# Side-chain replacements in a minibinder against sigma-70

The surface covered by the binder on its target, RNA polymerase subunit sigma-70 from *Psychroflexus*, was largely helical, with hydrophobic patches bordered by charged side chains. The binder comprised 69 residues and three helices. All structures and effects on binding described here were computed, not measured.

Target sequence: MILKSILLMNESQFINQFEIVQPKMYRLAKRLLTSEDLAKDAVQEVMLKLWTKKDQLYKVNNPEAYAMTMIKNYAYDILKSKRHNHLELVQERVSDSEENAEEKLEKKQSLALLEKALDQMSYKDKTIIQLREIERFEFDQIAEILEMTPVNVRVSLSRARKKLHEKMKIILAQ

Starting binder: MVISSKLQKFLSNFKSTDVEEIDEKEDRRGLKLLFKIIMKMMNGGFDPDDFDDWDDLLEEELEEDRKRR

In silico complex, binder last:
């Protein structure tokens, strides 16, 4: 009893392990796929895979980073397979904020401009911006998620930040 | 094997309206913060090639956000 119980992850332990990261997975998938339905499907697929291998997760250095890697790779695979199919995912409406009547118009327009700039970035640049600026992962965590060295994370993030700044500069001049 | 209703909802990514609203508020809060930092970088004369200032500005804004609560 004791040995098997120690090695097996029960339902409560699984939920507790992933409940904080699950919303972060959804937000990243939604940012990349620009579709609530596709993002929900991606999270569901990854969560099911994690549950299926739950008793092997004790070998993983950081299960939350592992989950983020899985959702990133799932989204990347979808984006790679749809590059030939044009802008279908890019143009799908992720503009819920534009339809919210309760928001102040000025703030709503500011966020819409930022989202427009983000939409012009590559999916890899979107990912590192999301992980650092929105989800507030530490550099070592981002390095683990992106399978990069911490030095390369800093370089890649710096380049992504410069690109976003330049795109915002252009958009605001229009 | 029988799984609980709670786990089933968790695995299926079923979200109540309240949970979805919380997730959207967190995304908007992050975007607002990012927008503020970009505007400070543009208007404050910071060197776009020296993005060490970016993390300093981010920490500043996070600290001010905590104080308003």
């Amino acid at each position: 009893m004791i040995l098997k119980s120690i090695l097996l992850m029960n339902e409560s332990q699984f939920i507790n392990q992933f409940e904080i990261v699950q919303p972060k997975m959804y937000r990243l998938a939604k940012r990349l796929l620009t579709s609530e339905d596709l993002a929900k499907d991606a999270v569901q697929e990854v969560m099911l895979k994690l549950w299926t291998k739950k008793d092997q997760l004790y070998k993983v250095n950081n299960p939350e980073a592992y989950a983020m890697t899985m959702i990133k790779n799932y989204a990347y695979d979808i984006l790679k397979s749809k590059r030939h199919n044009h802008l279908e995912l890019v143009q799908e409406r992720v503009s819920d904020s534009e339809e919210n009547a309760e928001e102040k118009l000025e703030k709503k327009q500011s966020l819409a401009l930022l989202e427009k700039a983000l939409d012009q970035m590559s999916y890899k640049d979107k990912t590192i911006i999301q992980l650092r600026e929105i989800e507030r992962f530490e550099f070592d965590q981002i390095a683990e998620i992106l399978e990069m060295t911490p030095v390369n994370v800093r370089v890649s993030l710096s380049r992504a930040r410069k690109k976003l700044h330049e795109k915002m500069k252009i958009i605001l001049a229009q | 094997m029988v799984i609980s209703s709670k786990l089933q909802k968790f695995l299926s990514n079923f979200k109540s309206t309240d949970v979805e609203e919380i997730d959207e508020k967190e995304d908007r809060r992050g975007l607002k913060l990012l927008f503020k930092i970009i505007m400070k970088m543009m208007n404050g004369g910071f060197d776009p090639d020296d993005f060490d200032d970016w993390d300093d500005l981010l920490e500043e804004e996070l600290e001010e956000d905590r104080k308003r609560r």

Each trial modified the best design so far, termed the reference. Residues belong to the binder unless assigned to the target.

## Trial 1

Following Lys6Phe, Ile38Phe and Met41Thr, the target was predicted to be bound far less well than by the starting reference. Phe6 in helix 1 still touched target Ile15. In helix 2, the bulkier Phe38 left target Leu164 for His165 and Leu172, while Thr41 hydrogen-bonded to target His165. Leu7 and Phe10 also lost some packing, suggesting a disturbance beyond the replaced sites.

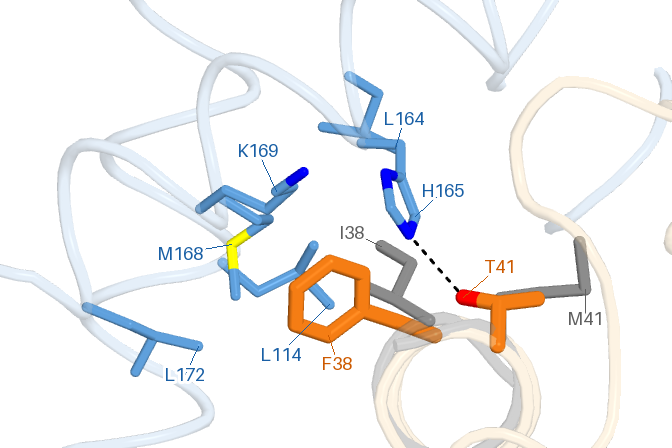
Ile38Phe and Met41Thr near target Leu164, His165 and Met168, with old side chains gray, new ones orange and target residues blue. Dashes in these pictures mark polar contacts in a single prediction; the description keeps to bonds found in a majority of the models.

## Trial 2

Relative to the reference, the design with Glu24Asp, Asp27Asn and Phe35Leu was expected to bind about equally well. These helix 2 replacements removed the salt bridge to target Lys30, reduced that to target Arg31 to a hydrogen bond, and gave up packing against target Leu114 and Met168. The contacts did not explain this tolerance, and the reference stood.

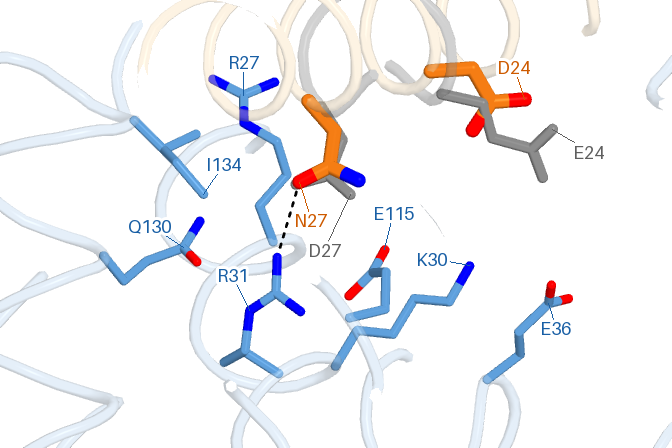
Glu24Asp and Asp27Asn near target Lys30, Arg31, Glu36 and Glu115.

## Trial 3

Lys15Ala, Met41Ser and Leu58Asp reduced predicted target engagement. Position 15 had no stable partner in either form, and Ser41 hydrogen-bonded to target His165. In helix 3, Asp58 lost the leucine's packing against target Arg136, and Trp54 disengaged from target Glu133 and Arg161. A short carboxylate may have lacked the bulk to support this region.

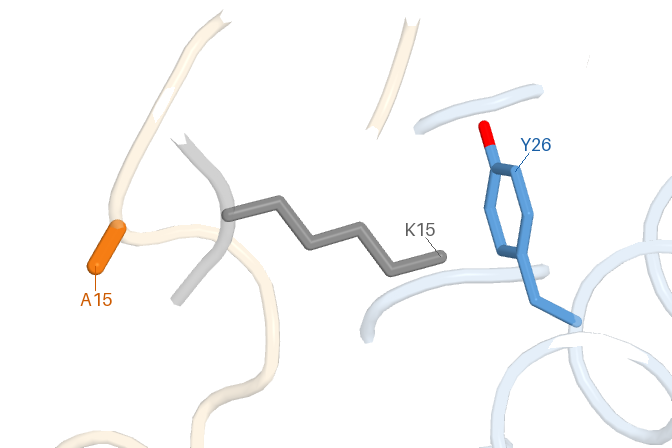
Lys15Ala with target Tyr26.

## Trial 4

Computed affinity decreased following Asn13Thr, Leu31Ile and Leu62Arg. Position 13 exchanged target Val43 for Gln22, while Ile31 remained against target Leu114 and Ile134. Arg62 in helix 3 brought a positive charge beside target Arg136, making repulsion a plausible contributor.

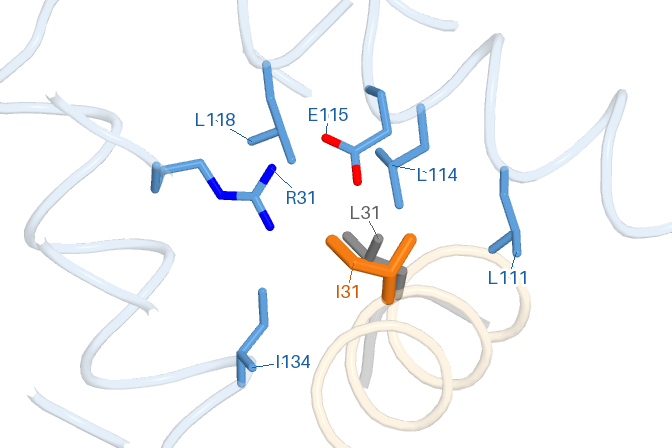
Leu31Ile among target Leu111, Leu114 and Ile134.

## Trial 5

After Trp54Tyr and Leu58Trp, the target was predicted to be bound about as well as by the reference, which was retained. Tyr54 preserved the hydrogen bond to target Glu133, and Trp58 added another while still lying against target Arg136. This site appeared to accept different aromatic hydrogen-bond donors without net benefit.

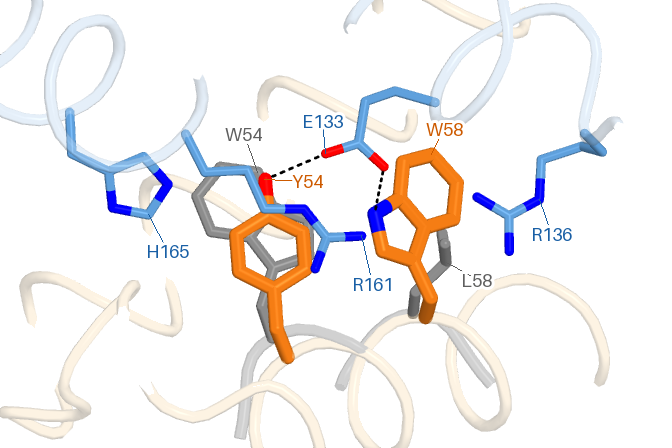
Trp54Tyr and Leu58Trp beside target Glu133, Arg136 and Arg161.

## Trial 6

Compared with the reference, the Phe10Tyr, Phe35Gly and Glu59Gln variant was expected to bind worse. The more polar Tyr10 hydrogen-bonded to target Gln22 but lost the hydrophobic contacts with target Phe14, Phe18 and Met47. Glycine removed most packing at position 35 and may have destabilized helix 2, while neutral Gln59 forfeited the salt bridge to target Arg136.

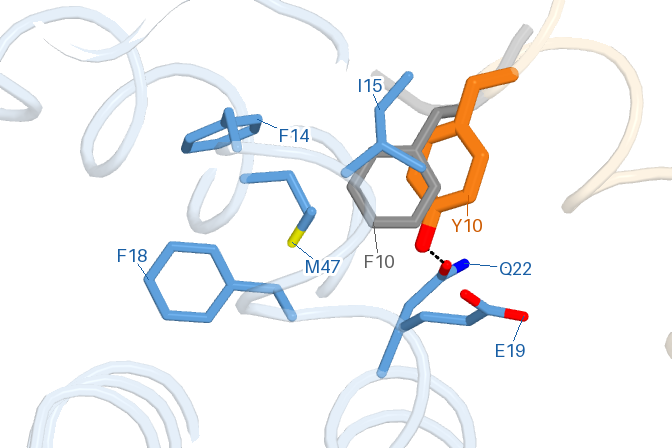
Phe10Tyr among target Phe14, Phe18, Gln22 and Met47.

## Trial 7

Leu7Tyr and Asp55Tyr weakened modelled target engagement. Tyr7 in helix 1 hydrogen-bonded to the backbone of target Met47 and Leu48 but left target Phe14 and Ile15. Tyr55 rested against target Arg136, sacrificing salt bridges to target Arg132 and Arg161. The binder also shifted, possibly to accommodate the larger rings.

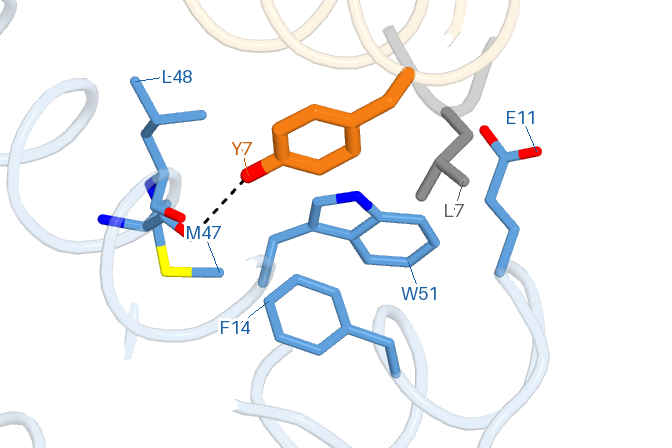
Leu7Tyr near target Met47, Leu48 and Trp51, with the old binder superimposed on the new pose.

## Trial 8

Predicted affinity was roughly maintained following Met41Leu and Phe51Met. Both positions had previously only grazed the target. Leu41 now met target His165, and the flexible Met51 settled against target Phe139, Leu157, Ser158 and Arg161. The added packing brought no evident advantage, and neither replacement was kept.

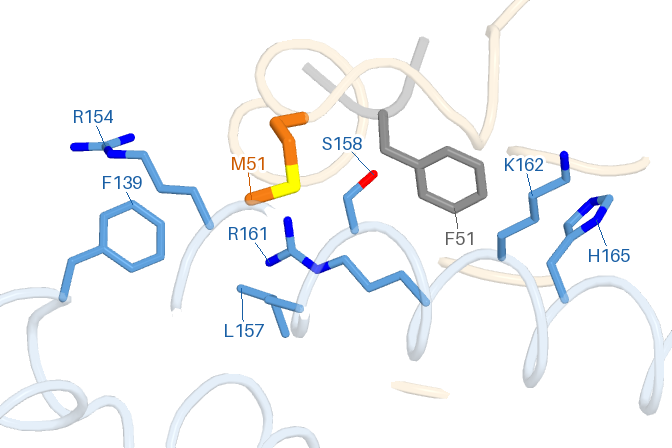
Phe51Met near target Phe139, Leu157, Ser158 and Arg161.

## Trial 9

Following Lys6Glu, Phe14Leu and Asp23Ile, the target was predicted to be bound better, and this design became the reference. Glu6 stayed against target Ile15. Leu14 in helix 1 reached target Tyr26 and Val43, whereas the phenylalanine had lacked a stable partner. Ile23 in helix 2 traded a salt bridge with target Arg27 for packing against target Pro23, Tyr26 and Arg27. Covering this tyrosine from both helices may have outweighed the lost ion pair.

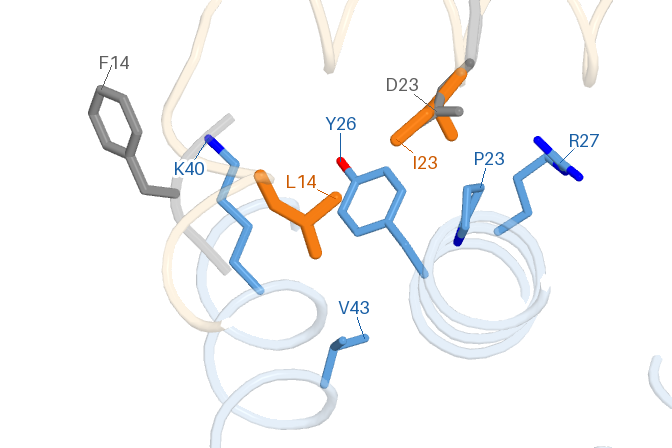
Phe14Leu and Asp23Ile around target Pro23, Tyr26, Arg27 and Val43.

## Trial 10

Relative to the new reference, the Glu26Tyr, Arg28Phe and Met41Thr variant was expected to bind far worse. Its helix 2 rings added contacts with target Arg27 and Lys107, and Thr41 again hydrogen-bonded to target His165. However, Glu20 lost its hydrogen bond to target Tyr26, and Glu24 its salt bridge to target Lys30. That bridge had been dispensable in trial 2, so its loss alone seemed an insufficient explanation.

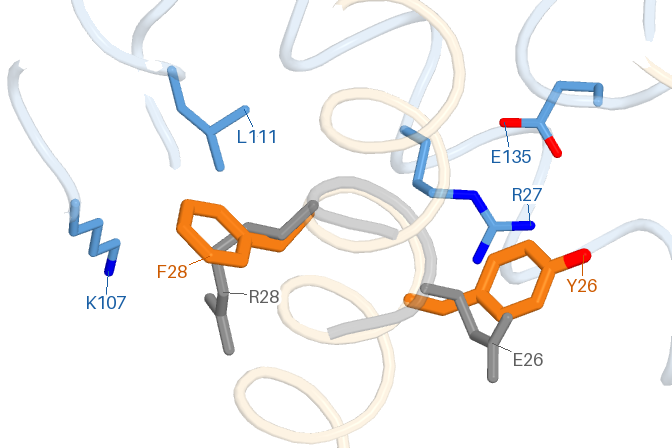
Glu26Tyr and Arg28Phe near target Arg27, Lys107 and Leu111.

## Trial 11

Leu11Met and Leu34Phe lowered predicted target engagement. Met11 extended from target Met47 to Phe14, Leu48 and Trp51, and Phe34 additionally reached target Ile129. Trp54, however, lost packing against target Glu133. The larger ring may have crowded that shared site, although the contacts did not establish a cause.

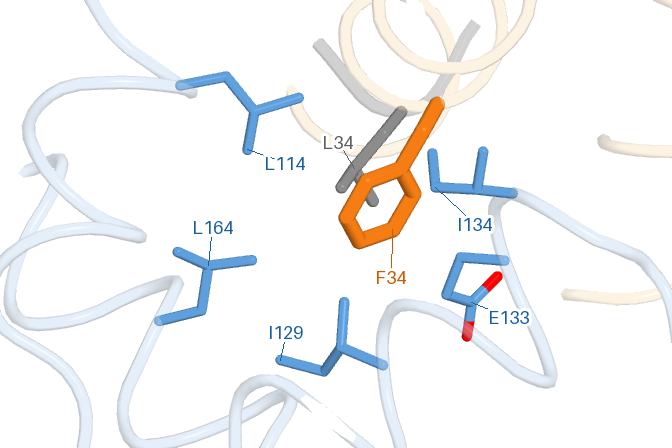
Leu34Phe among target Leu114, Ile129, Glu133 and Leu164.

## Trial 12

Modelled affinity fell following Asp55Trp and Leu62Met. Trp55 exchanged a salt bridge with target Arg161 for packing against target Arg136, from which Met62 withdrew. Asp49 also lost its salt bridge to target Lys162. As in trial 7, an aromatic ring seemed a poor substitute for an acid on this basic surface.

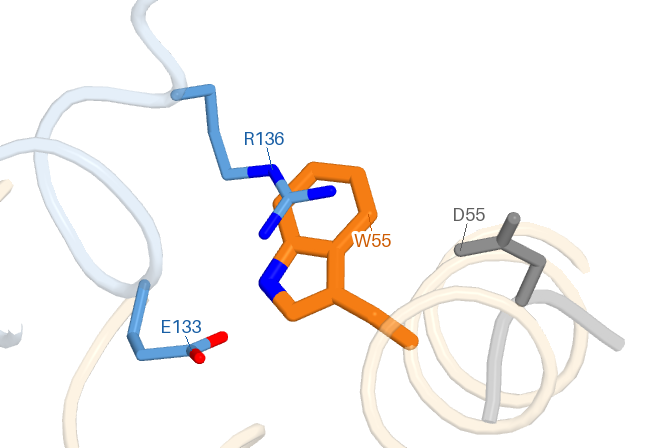
Asp55Trp near target Glu133 and Arg136, with the old binder superimposed on the new pose.

## Trial 13

After Gly30Gln and Asp49Glu, the target was predicted to be bound better than by the reference, and both replacements were carried forward. Gln30 gave helix 2 a side chain that lay against target Ile134 and hydrogen-bonded to target Arg136. In the following loop, Glu49 kept the salt bridge to target Lys162 and added a backbone hydrogen bond to target Ser158. Either replacement could have supplied the gain.

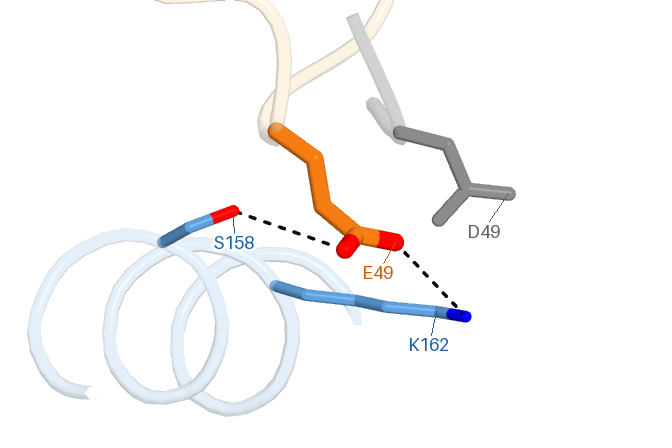
Asp49Glu beside target Ser158 and Lys162.

## Trial 14

Against the reference, the Lys15Arg and Arg28Gln variant was expected to bind about the same, and it was not adopted. Arg15 formed a salt bridge with target Asp41 and a hydrogen bond with target Gln44, while Gln28 stayed against target Leu111. The cost of removing water from these polar groups may have offset their new interactions.

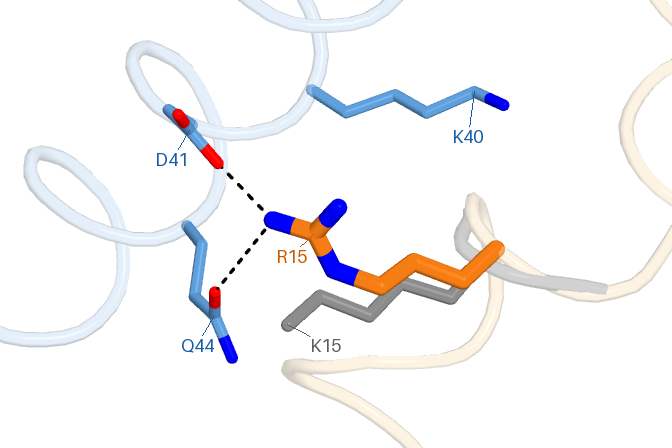
Lys15Arg near target Lys40, Asp41 and Gln44.

## Trial 15

Asn13Ser, Phe46Leu and Asp55Glu improved predicted target engagement, giving a new reference. Ser13 preserved a hydrogen bond to target Gln22, and loop position 46 remained without a lasting contact. Whereas Asp55 had only brushed target Arg132 in the preceding reference, the longer Glu55 formed salt bridges with target Arg132 and Arg161 and touched target Phe139. Its reach was the likeliest explanation, although it was not tested alone.

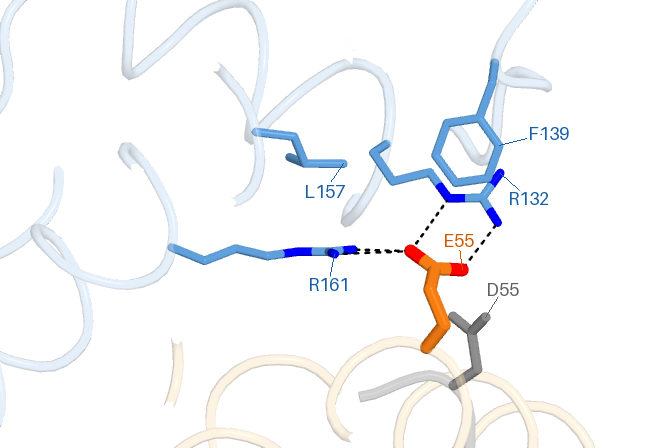
Asp55Glu among target Arg132, Phe139 and Arg161.

## Trial 16

Computed affinity was little changed following Leu11Ile, Glu26Lys and Lys32Arg, and the reference was retained. Ile11 added contacts with target Gln44 and Leu48. Lys26 introduced a like charge beside target Arg27, while Arg32 relieved one near target Lys107 but largely left target Leu111. These effects may have cancelled.

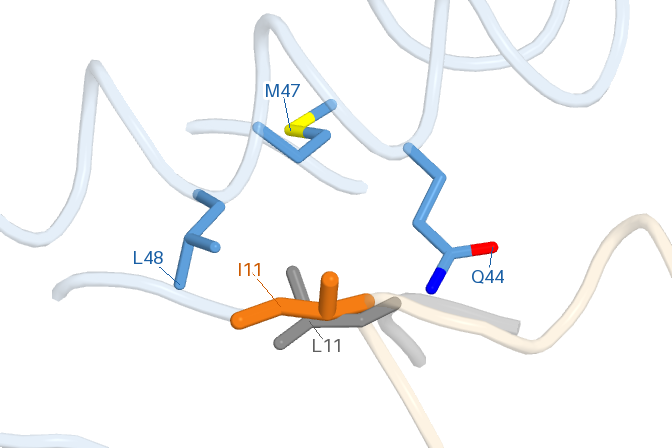
Leu11Ile beside target Gln44, Met47 and Leu48.

## The resulting design and the target's preferences

The best design came from trial 15 and was predicted to bind far better than the starting binder, with a confidently modelled interface. It carried Lys6Glu, Asn13Ser, Phe14Leu, Asp23Ile, Gly30Gln, Phe46Leu, Asp49Glu and Asp55Glu.

Final binder: MVISSELQKFLSSLKSTDVEEIIEKEDRRQLKLLFKIIMKMMNGGLDPEDFDDWEDLLEEELEEDRKRR

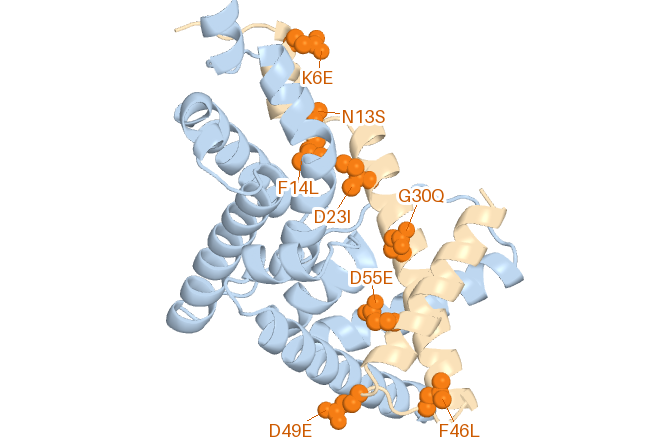
The final complex, with the target pale blue, the binder pale orange and side chains differing from the start as orange spheres.

Because replacements were always combined, individual preferences remained inferences. The predictions favored a hydrophobic face on helix 1, with Leu7, Phe10 and Leu11 covering the patch around target Phe14 and Met47, and aliphatic residues at binder positions 14 and 23 against target Tyr26. In helix 2, Leu31, Leu34, Phe35, Ile38 and Met42 covered the surface around target Leu114, Leu164 and Met168.

Around the target's charged residues, the predictions favored glutamine at binder position 30, glutamates at 49 and 55, an aromatic hydrogen-bond donor at 54 and a bulky side chain at 58. They disfavored designs with small polar residues at 41, aromatics at 55, added rings at 7, 34 or 38, tyrosine at 10, glycine at 35, aspartate at 58 or arginine at 62.